# Minibinder edits against an HTH asnC-type domain-containing protein

The target is an HTH asnC-type domain-containing protein from Chloroflexota.

Target sequence: MDELDSRLIEELAKNARQSSAELSRKLGVSETTVRRRIRKLEKNGAITFAAILNPAKLGYSIIALIALEVDLGNIDKISESLALCPNVRYVSLCTGNHDIFIGTWFHSSAELTQFVKDYLAKVPGIRKSETFVILDVRKDEVGWLHSLEQTETSK

Starting binder, the first baseline: SDREERIELFALGLAFYLKRELERAGVTDAEALAEAAAERFRERMRRSGGGPITEEERRDYVEFREEYLRELLEAARQ

Computed backbone of the complex, before any changes:
């Protein structure tokens, strides 16, 4: 990734809806060069264009981060299953005192309670869960953890 | 077996998801309908063989879940 790509990414991070003409003027290159570089960055996965959703405006009043301690032999199975759950917006395998970390959105605290008690508690191999209900979001930037979309299976 | 364990995890998630969506729609027998769907899913997956769950089977799971939810919600409105 060269300096032009870095500058292009910086501009897109500020406003991804800038036209090729605007970016061409700011970066001092042709519009064709801008379009070609953006396609390359998308194709190689360096950037993804997506809307950053505000869950509160979409009826999700509860954002919860849930840390799971699971039996080692079950990490892949459990993380795969969680990644298919619609309320689960983020799944990662992590180090430390927990093995899986998930981000979730719910319409109410009752839905969060149901998810924990009627789903997670019944998953064989989950030993513990620790739930952090988010009180306020001070910065909402997609890409903080490098992979915020649902995990695509690579198998 | 590993395949059977994965089928059970998928069925658990399916039953939970369907039950919740049916309850949100006011369906009074949501749990029974969700468990019936999960059992039908288990039977379908077991008939497919004993190998690892394929990417096609994962896509089929997602399609099954959405189609079956739609059918159950339509039936409840009638």

All structures and outcomes here are computed predictions, not laboratory measurements.

## F10M

Binder F10, on helix 1, rests against target S81 and L84. This mutant is classed as affinity-enhancing in the prediction and becomes the baseline. M10 keeps only the L84 contact, while binder E5 settles against target K77. Flexible methionine may fit this helical surface more easily than a rigid ring.

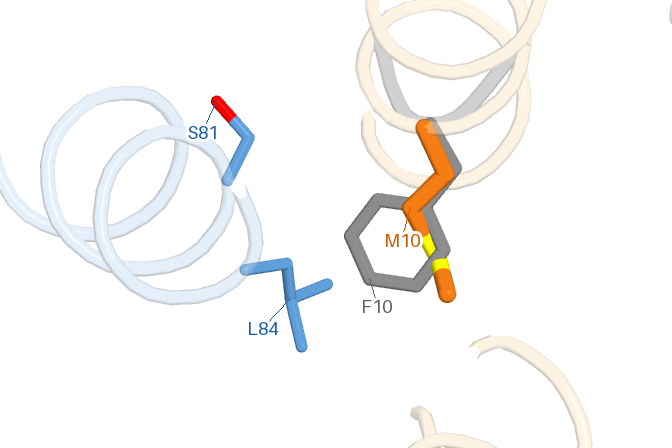
F10M beside target S81 and L84, with the old side chain gray, the new one orange and target residues blue. Each close-up shows one of several predicted models, with close polar atoms joined by dashes; only those that persist from model to model count as bonds in the text.

## F16P and R58F

Binder F16, on helix 1, contacts target Q114, F115, D118 and Y119; R58, on helix 3, forms a salt bridge with target E80. Here the predicted call is that binding is sharply down. The binder cannot be placed reliably. Proline may distort helix 1, and phenylalanine cannot pair with E80, so either edit could be responsible.

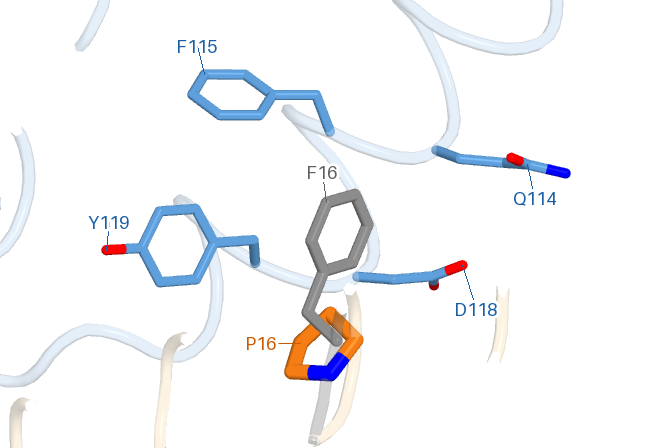
F16P, overlaid on the earlier pose, with target Q114, F115, D118 and Y119.

## E23R

Binder E23, on helix 1, has no persistent contact with the target. The E23R change is predicted to hurt binding, so the baseline stays. R23 finds no lasting partner either, and the contacts do not explain the loss.

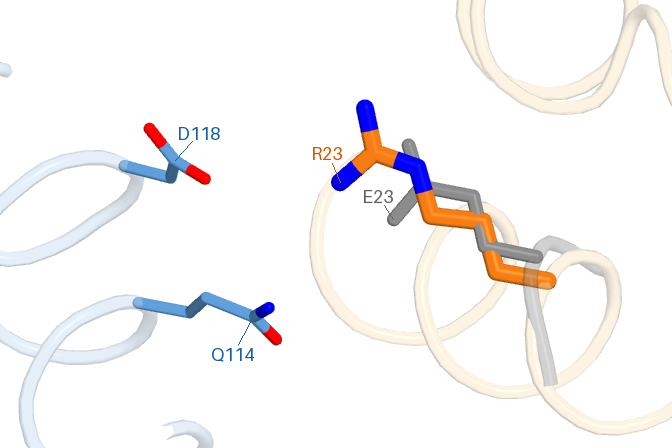
E23R with target Q114 and D118.

## M10F and F16L

Binder M10 touches target L84, and F16 lies against target Q114, F115, D118 and Y119. As modeled, this pair appears to impair binding severely and is dropped. No dependable binding arrangement emerges. The starting design docks with F10, which makes F16L the likelier cause.

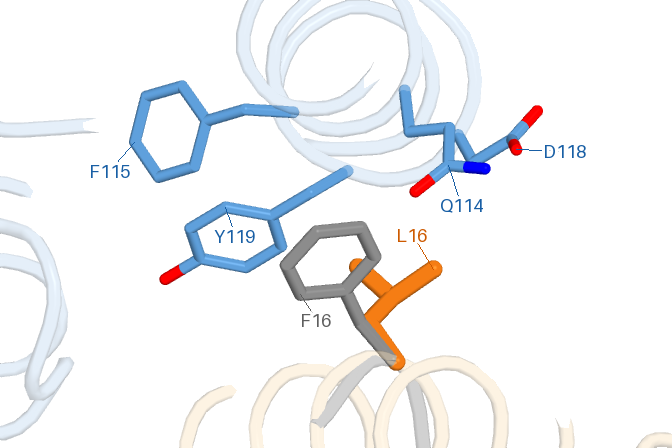
F16L from the M10F/F16L mutant, overlaid on the earlier pose, with target Q114, F115, D118 and Y119.

## E5K and F16L

Binder E5, on helix 1, lies against target K77 and forms a salt bridge with it; F16 occupies the patch around target Y119. This mutant is predicted to bind far worse and is set aside. Its position on the target is uncertain. Lysine could repel K77, and leucine offers less surface than phenylalanine, but this mutant cannot separate the two effects.

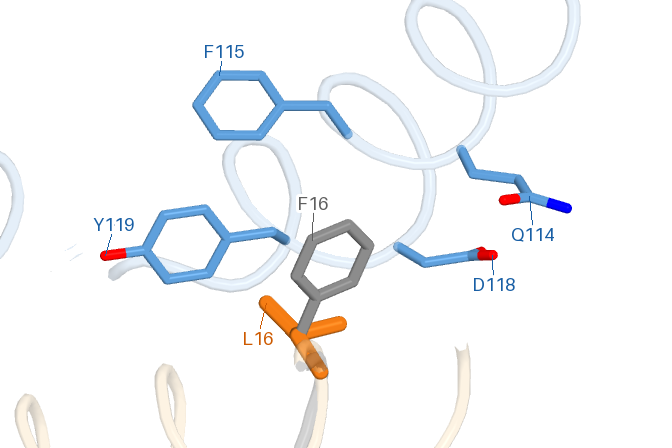
F16L from the E5K/F16L mutant, overlaid on the earlier pose, with target Q114, F115, D118 and Y119.

## Y17H and R20Q

On helix 1, binder Y17 rests on target P86 and R20 hydrogen-bonds to target N87, both loop residues. Against the baseline, the computed outcome is positive for binding, and both edits join F10M. H17 still meets P86, while Q20 lies against target E111 and hydrogen-bonds to Q114. Binder R24 gains contact with target H107. A shorter, neutral side chain may suit position 20, though neither edit is isolated.

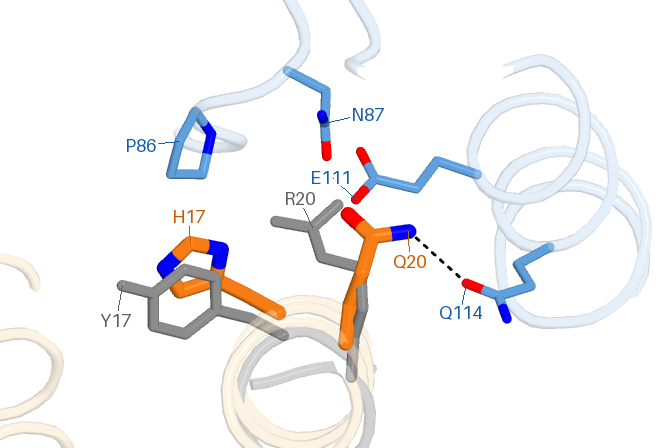
R20Q and Y17H with target P86, N87, E111 and Q114.

## F16Q

The ring of binder F16 contacts target Q114, F115, D118 and Y119. The predicted classification for F16Q is strongly affinity-reducing, and the baseline stands. Q16 reaches the same residues and adds hydrogen bonding to Q114, while binder L9 gains a backbone hydrogen bond with target S81. These polar contacts apparently cannot replace a broad aromatic face beside F115 and Y119.

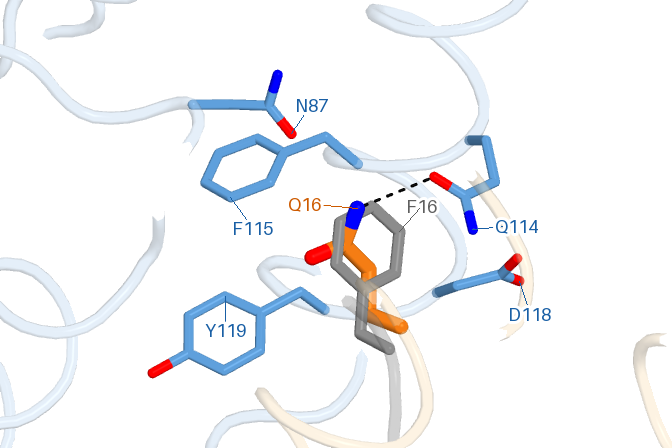
F16Q with target N87, Q114, F115, D118 and Y119.

## L12A

Binder L12, on helix 1, nestles against target Y119, K122 and V123. The computed call for L12A is that binding is about flat, so L12 stays. A12 only grazes Y119. The leucine contacts seem dispensable, perhaps because alanine supports the helix well.

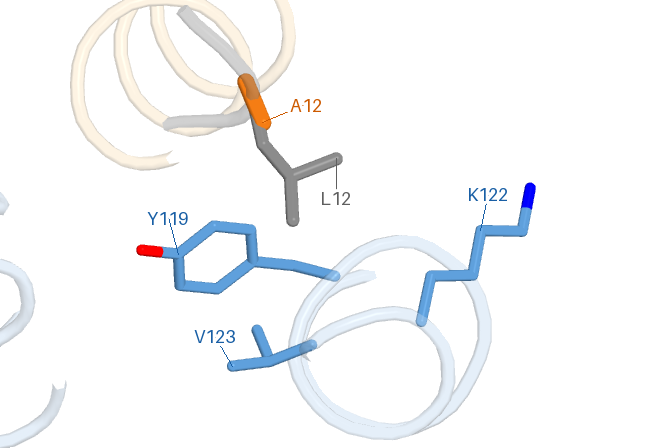
L12A with target Y119, K122 and V123.

## F16L

Binder F16 covers target Q114, F115, D118 and Y119. By itself, the F16L change is predicted to hurt binding badly and is not kept. The model finds no trustworthy placement for the binder. This edit could therefore account for both earlier mutants containing it. Hydrophobicity alone seems insufficient here; the ring's size and flat shape probably matter.

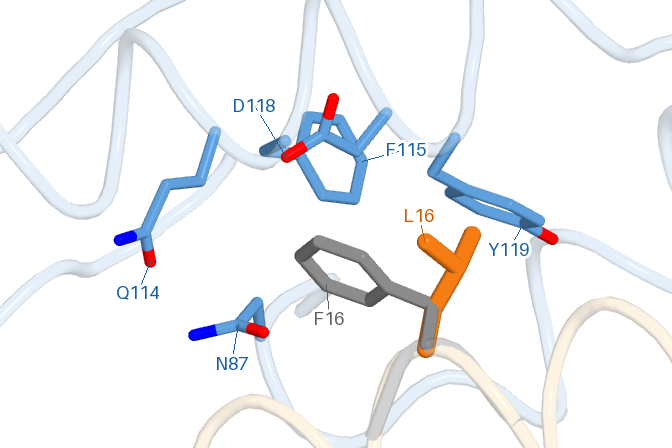
F16L alone, overlaid on the earlier pose, with target N87, Q114, F115, D118 and Y119.

## R58M and Y61E

On helix 3, binder R58 pairs with target E80, and Y61 leans on target L84. In the model, these edits appear to impair binding, leaving the baseline unchanged. M58 contacts E80 and L84 without a salt bridge, and E61 hardly reaches L84. Replacing a ring with a charge beside that leucine is a plausible cost, although R58M may contribute.

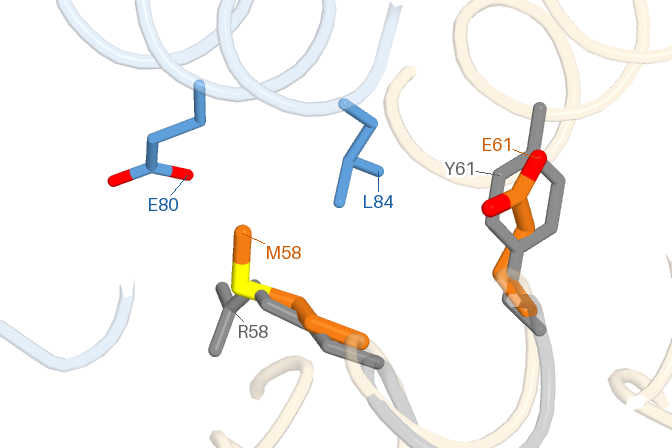
R58M and Y61E with target E80 and L84.

## Q20N

Binder Q20 lies against target E111 and hydrogen-bonds to target Q114. The Q20N mutant is expected to bind about the same, and Q20 is retained. N20 touches and hydrogen-bonds to E111. Binder R24 loses its salt bridge to E111, binder E21 comes near that like charge, and F16 loses target D118. The new bond may offset these costs.

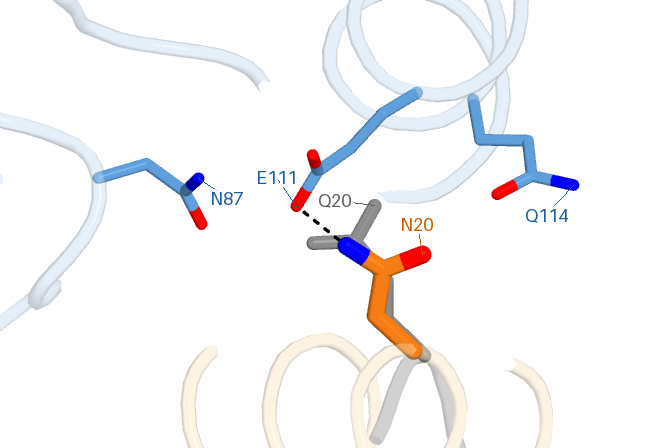
Q20N with target N87, E111 and Q114.

## H17N and R65K

Binder H17 and R65 both touch target P86, and R65, on helix 3, hydrogen-bonds to the backbone of target L84. The computed outcome is strongly negative for binding relative to the baseline, which stays. The docking becomes too uncertain to assign contacts. Shortening both side chains may loosen the hold on P86, but their shares are unknown.

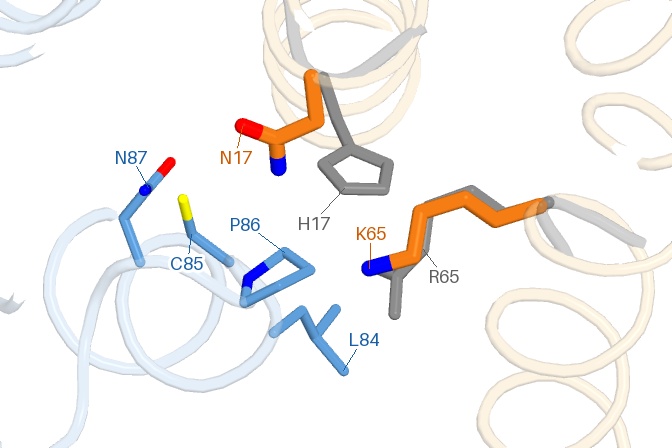
R65K and H17N, overlaid on the earlier pose, with target L84, C85, P86 and N87.

## H17Y and R58K

Binder H17 sits on target P86, and R58 forms a salt bridge with target E80. The prediction classes this mutant as affinity-enhancing, so the baseline now carries F10M, R20Q and R58K, with Y17 restored. Y17 contacts P86, K58 only brushes E80 and L84, and binder Q20 loses its hydrogen bond to target Q114. Tyrosine's larger ring may cover proline better, but neither edit can be credited alone. The R58 salt bridge appears nonessential.

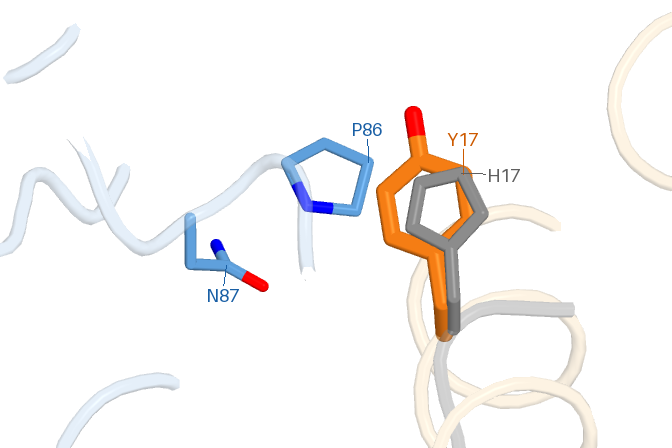
H17Y with target P86 and N87.

## L12V

Binder L12 contacts target Y119, K122 and V123. For L12V, the modeled call is that binding is down, and leucine remains. V12 keeps only Y119. Alanine gives up more contact without a penalty, so valine's β-branched shape, which suits helices poorly, is a likelier explanation.

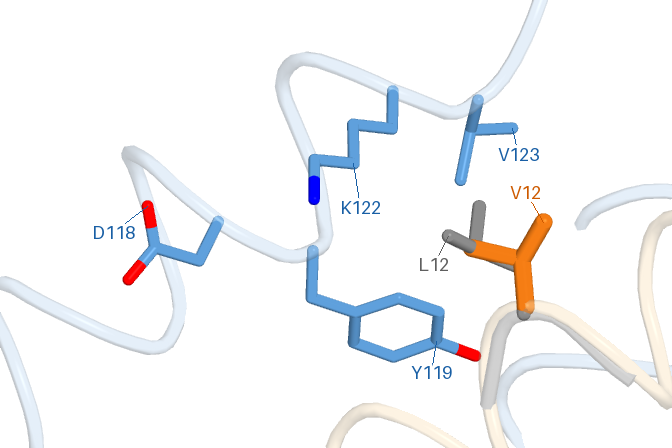
L12V with target D118, Y119, K122 and V123.

## R24L and R65K

Binder R24, on helix 1, touches and hydrogen-bonds to target H107 and forms a salt bridge with target E111. R65 engages the target's L84 backbone and P86. Together the changes are predicted to hurt binding greatly and are discarded. K65 preserves the arginine's contacts, whereas L24 loses H107 and scarcely meets E111. That points toward R24L, though R65K is never tested alone.

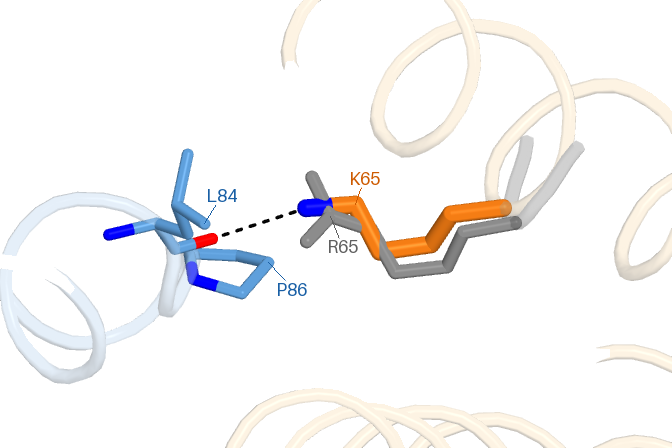
R65K with target L84 and P86.

## F16T and V62L

Binder F16 spans target Q114, F115, D118 and Y119, while V62, on helix 3, skims target L84. The modeled pair appears to impair binding heavily and is not adopted. T16 retains only Y119, and L62 remains marginal. Binder Q20 trades its hydrogen bond to target N87 for the E111 backbone, E23 bonds to target Q114, and L12 loses target V123. Removing the ring probably dominates, consistent with the other position 16 mutants.

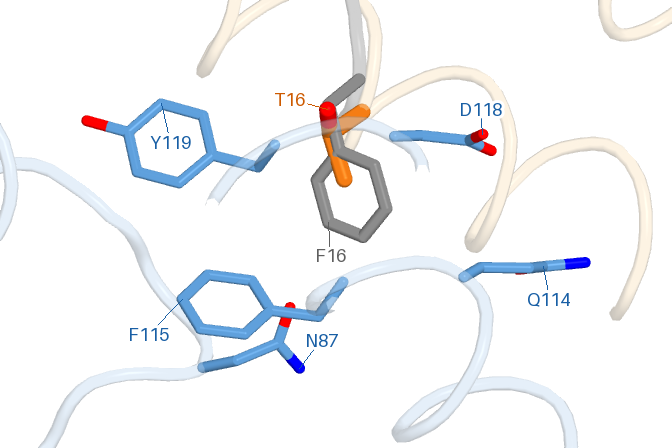
F16T with target N87, Q114, F115, D118 and Y119.

## L12K and R24V

Binder L12 meets target Y119, K122 and V123, and R24 holds target H107 and E111. This mutant is predicted to bind much worse, so the baseline holds. K12 has only glancing contact with Y119 and K122, as does V24 with E111. Binder F16 loses target D118, and Q20 loses target N87. Both the missing salt bridge and a positive charge near K122 could contribute.

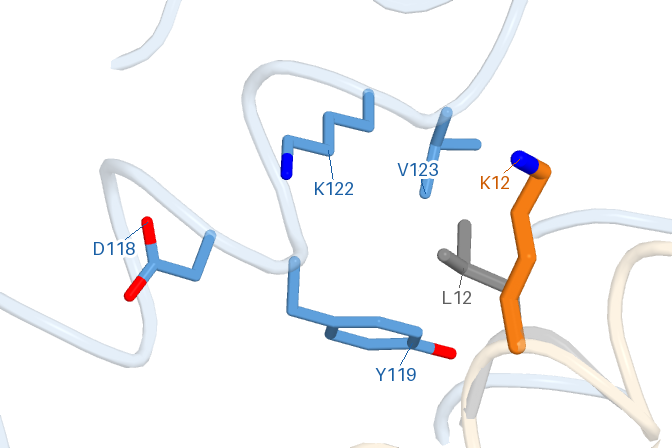
L12K with target D118, Y119, K122 and V123.

## L9N and L12W

On helix 1, binder L9 lies against target K77 and S81, and L12 against target Y119, K122 and V123. The computed comparison with the baseline is strongly negative for binding, and neither edit is kept. N9 makes only faint contact with K77, S81 and Y119, while W12 misses V123. Binder Q20 switches its hydrogen bond from target N87 to Q114. Lost nonpolar surface at position 9 or excess bulk at 12 may be responsible.

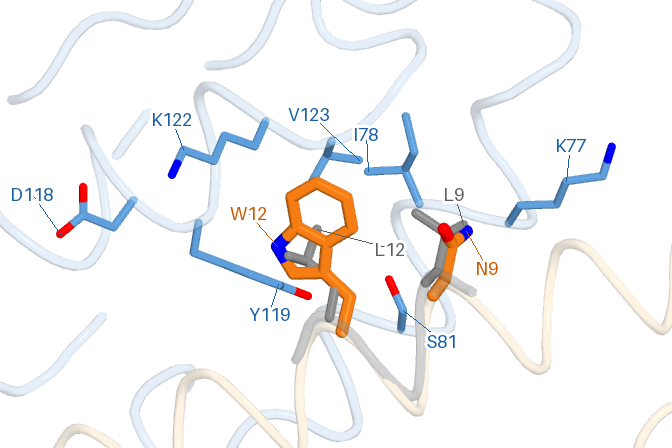
L12W and L9N with target K77, I78, S81, D118, Y119, K122 and V123.

## Final design

The best design carries F10M, R20Q and R58K. It is predicted to bind far better than the start, and its interface is modeled with confidence.

Final sequence: SDREERIELMALGLAFYLKQELERAGVTDAEALAEAAAERFRERMRRSGGGPITEEEKRDYVEFREEYLRELLEAARQ

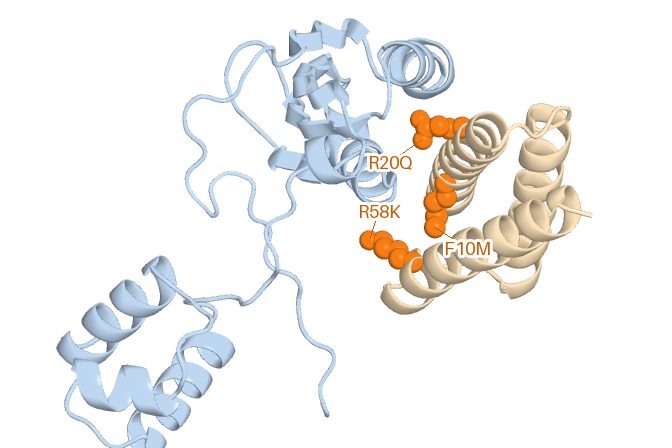
The final complex, with the target pale blue, the binder pale orange and side chains that differ from the start as orange spheres.

## What the target wants

Above all, the predictions favor phenylalanine at binder position 16, against target F115 and Y119. Around target L84 and P86, they favor M10 together with Y17, Y61 and R65, although only methionine is supported by an isolated edit. Position 20 accepts either glutamine or asparagine near target E111, and R24 appears valuable for reaching target H107 and E111. Leucine is retained at 9, while position 12 takes leucine or alanine.

Complementary charges complete the modeled interface: binder D2 and E5 pair with target K77, R6 with target E80, and R59 with target E152. Most of these pairs are untested.

The predictions disfavor leucine or glutamine at 16, valine at 12 and arginine at 23. With less certainty, because the edits come in pairs, they also argue against proline or threonine at 16, nonpolar residues at 24, asparagine at 9, lysine or tryptophan at 12, and glutamate at 61.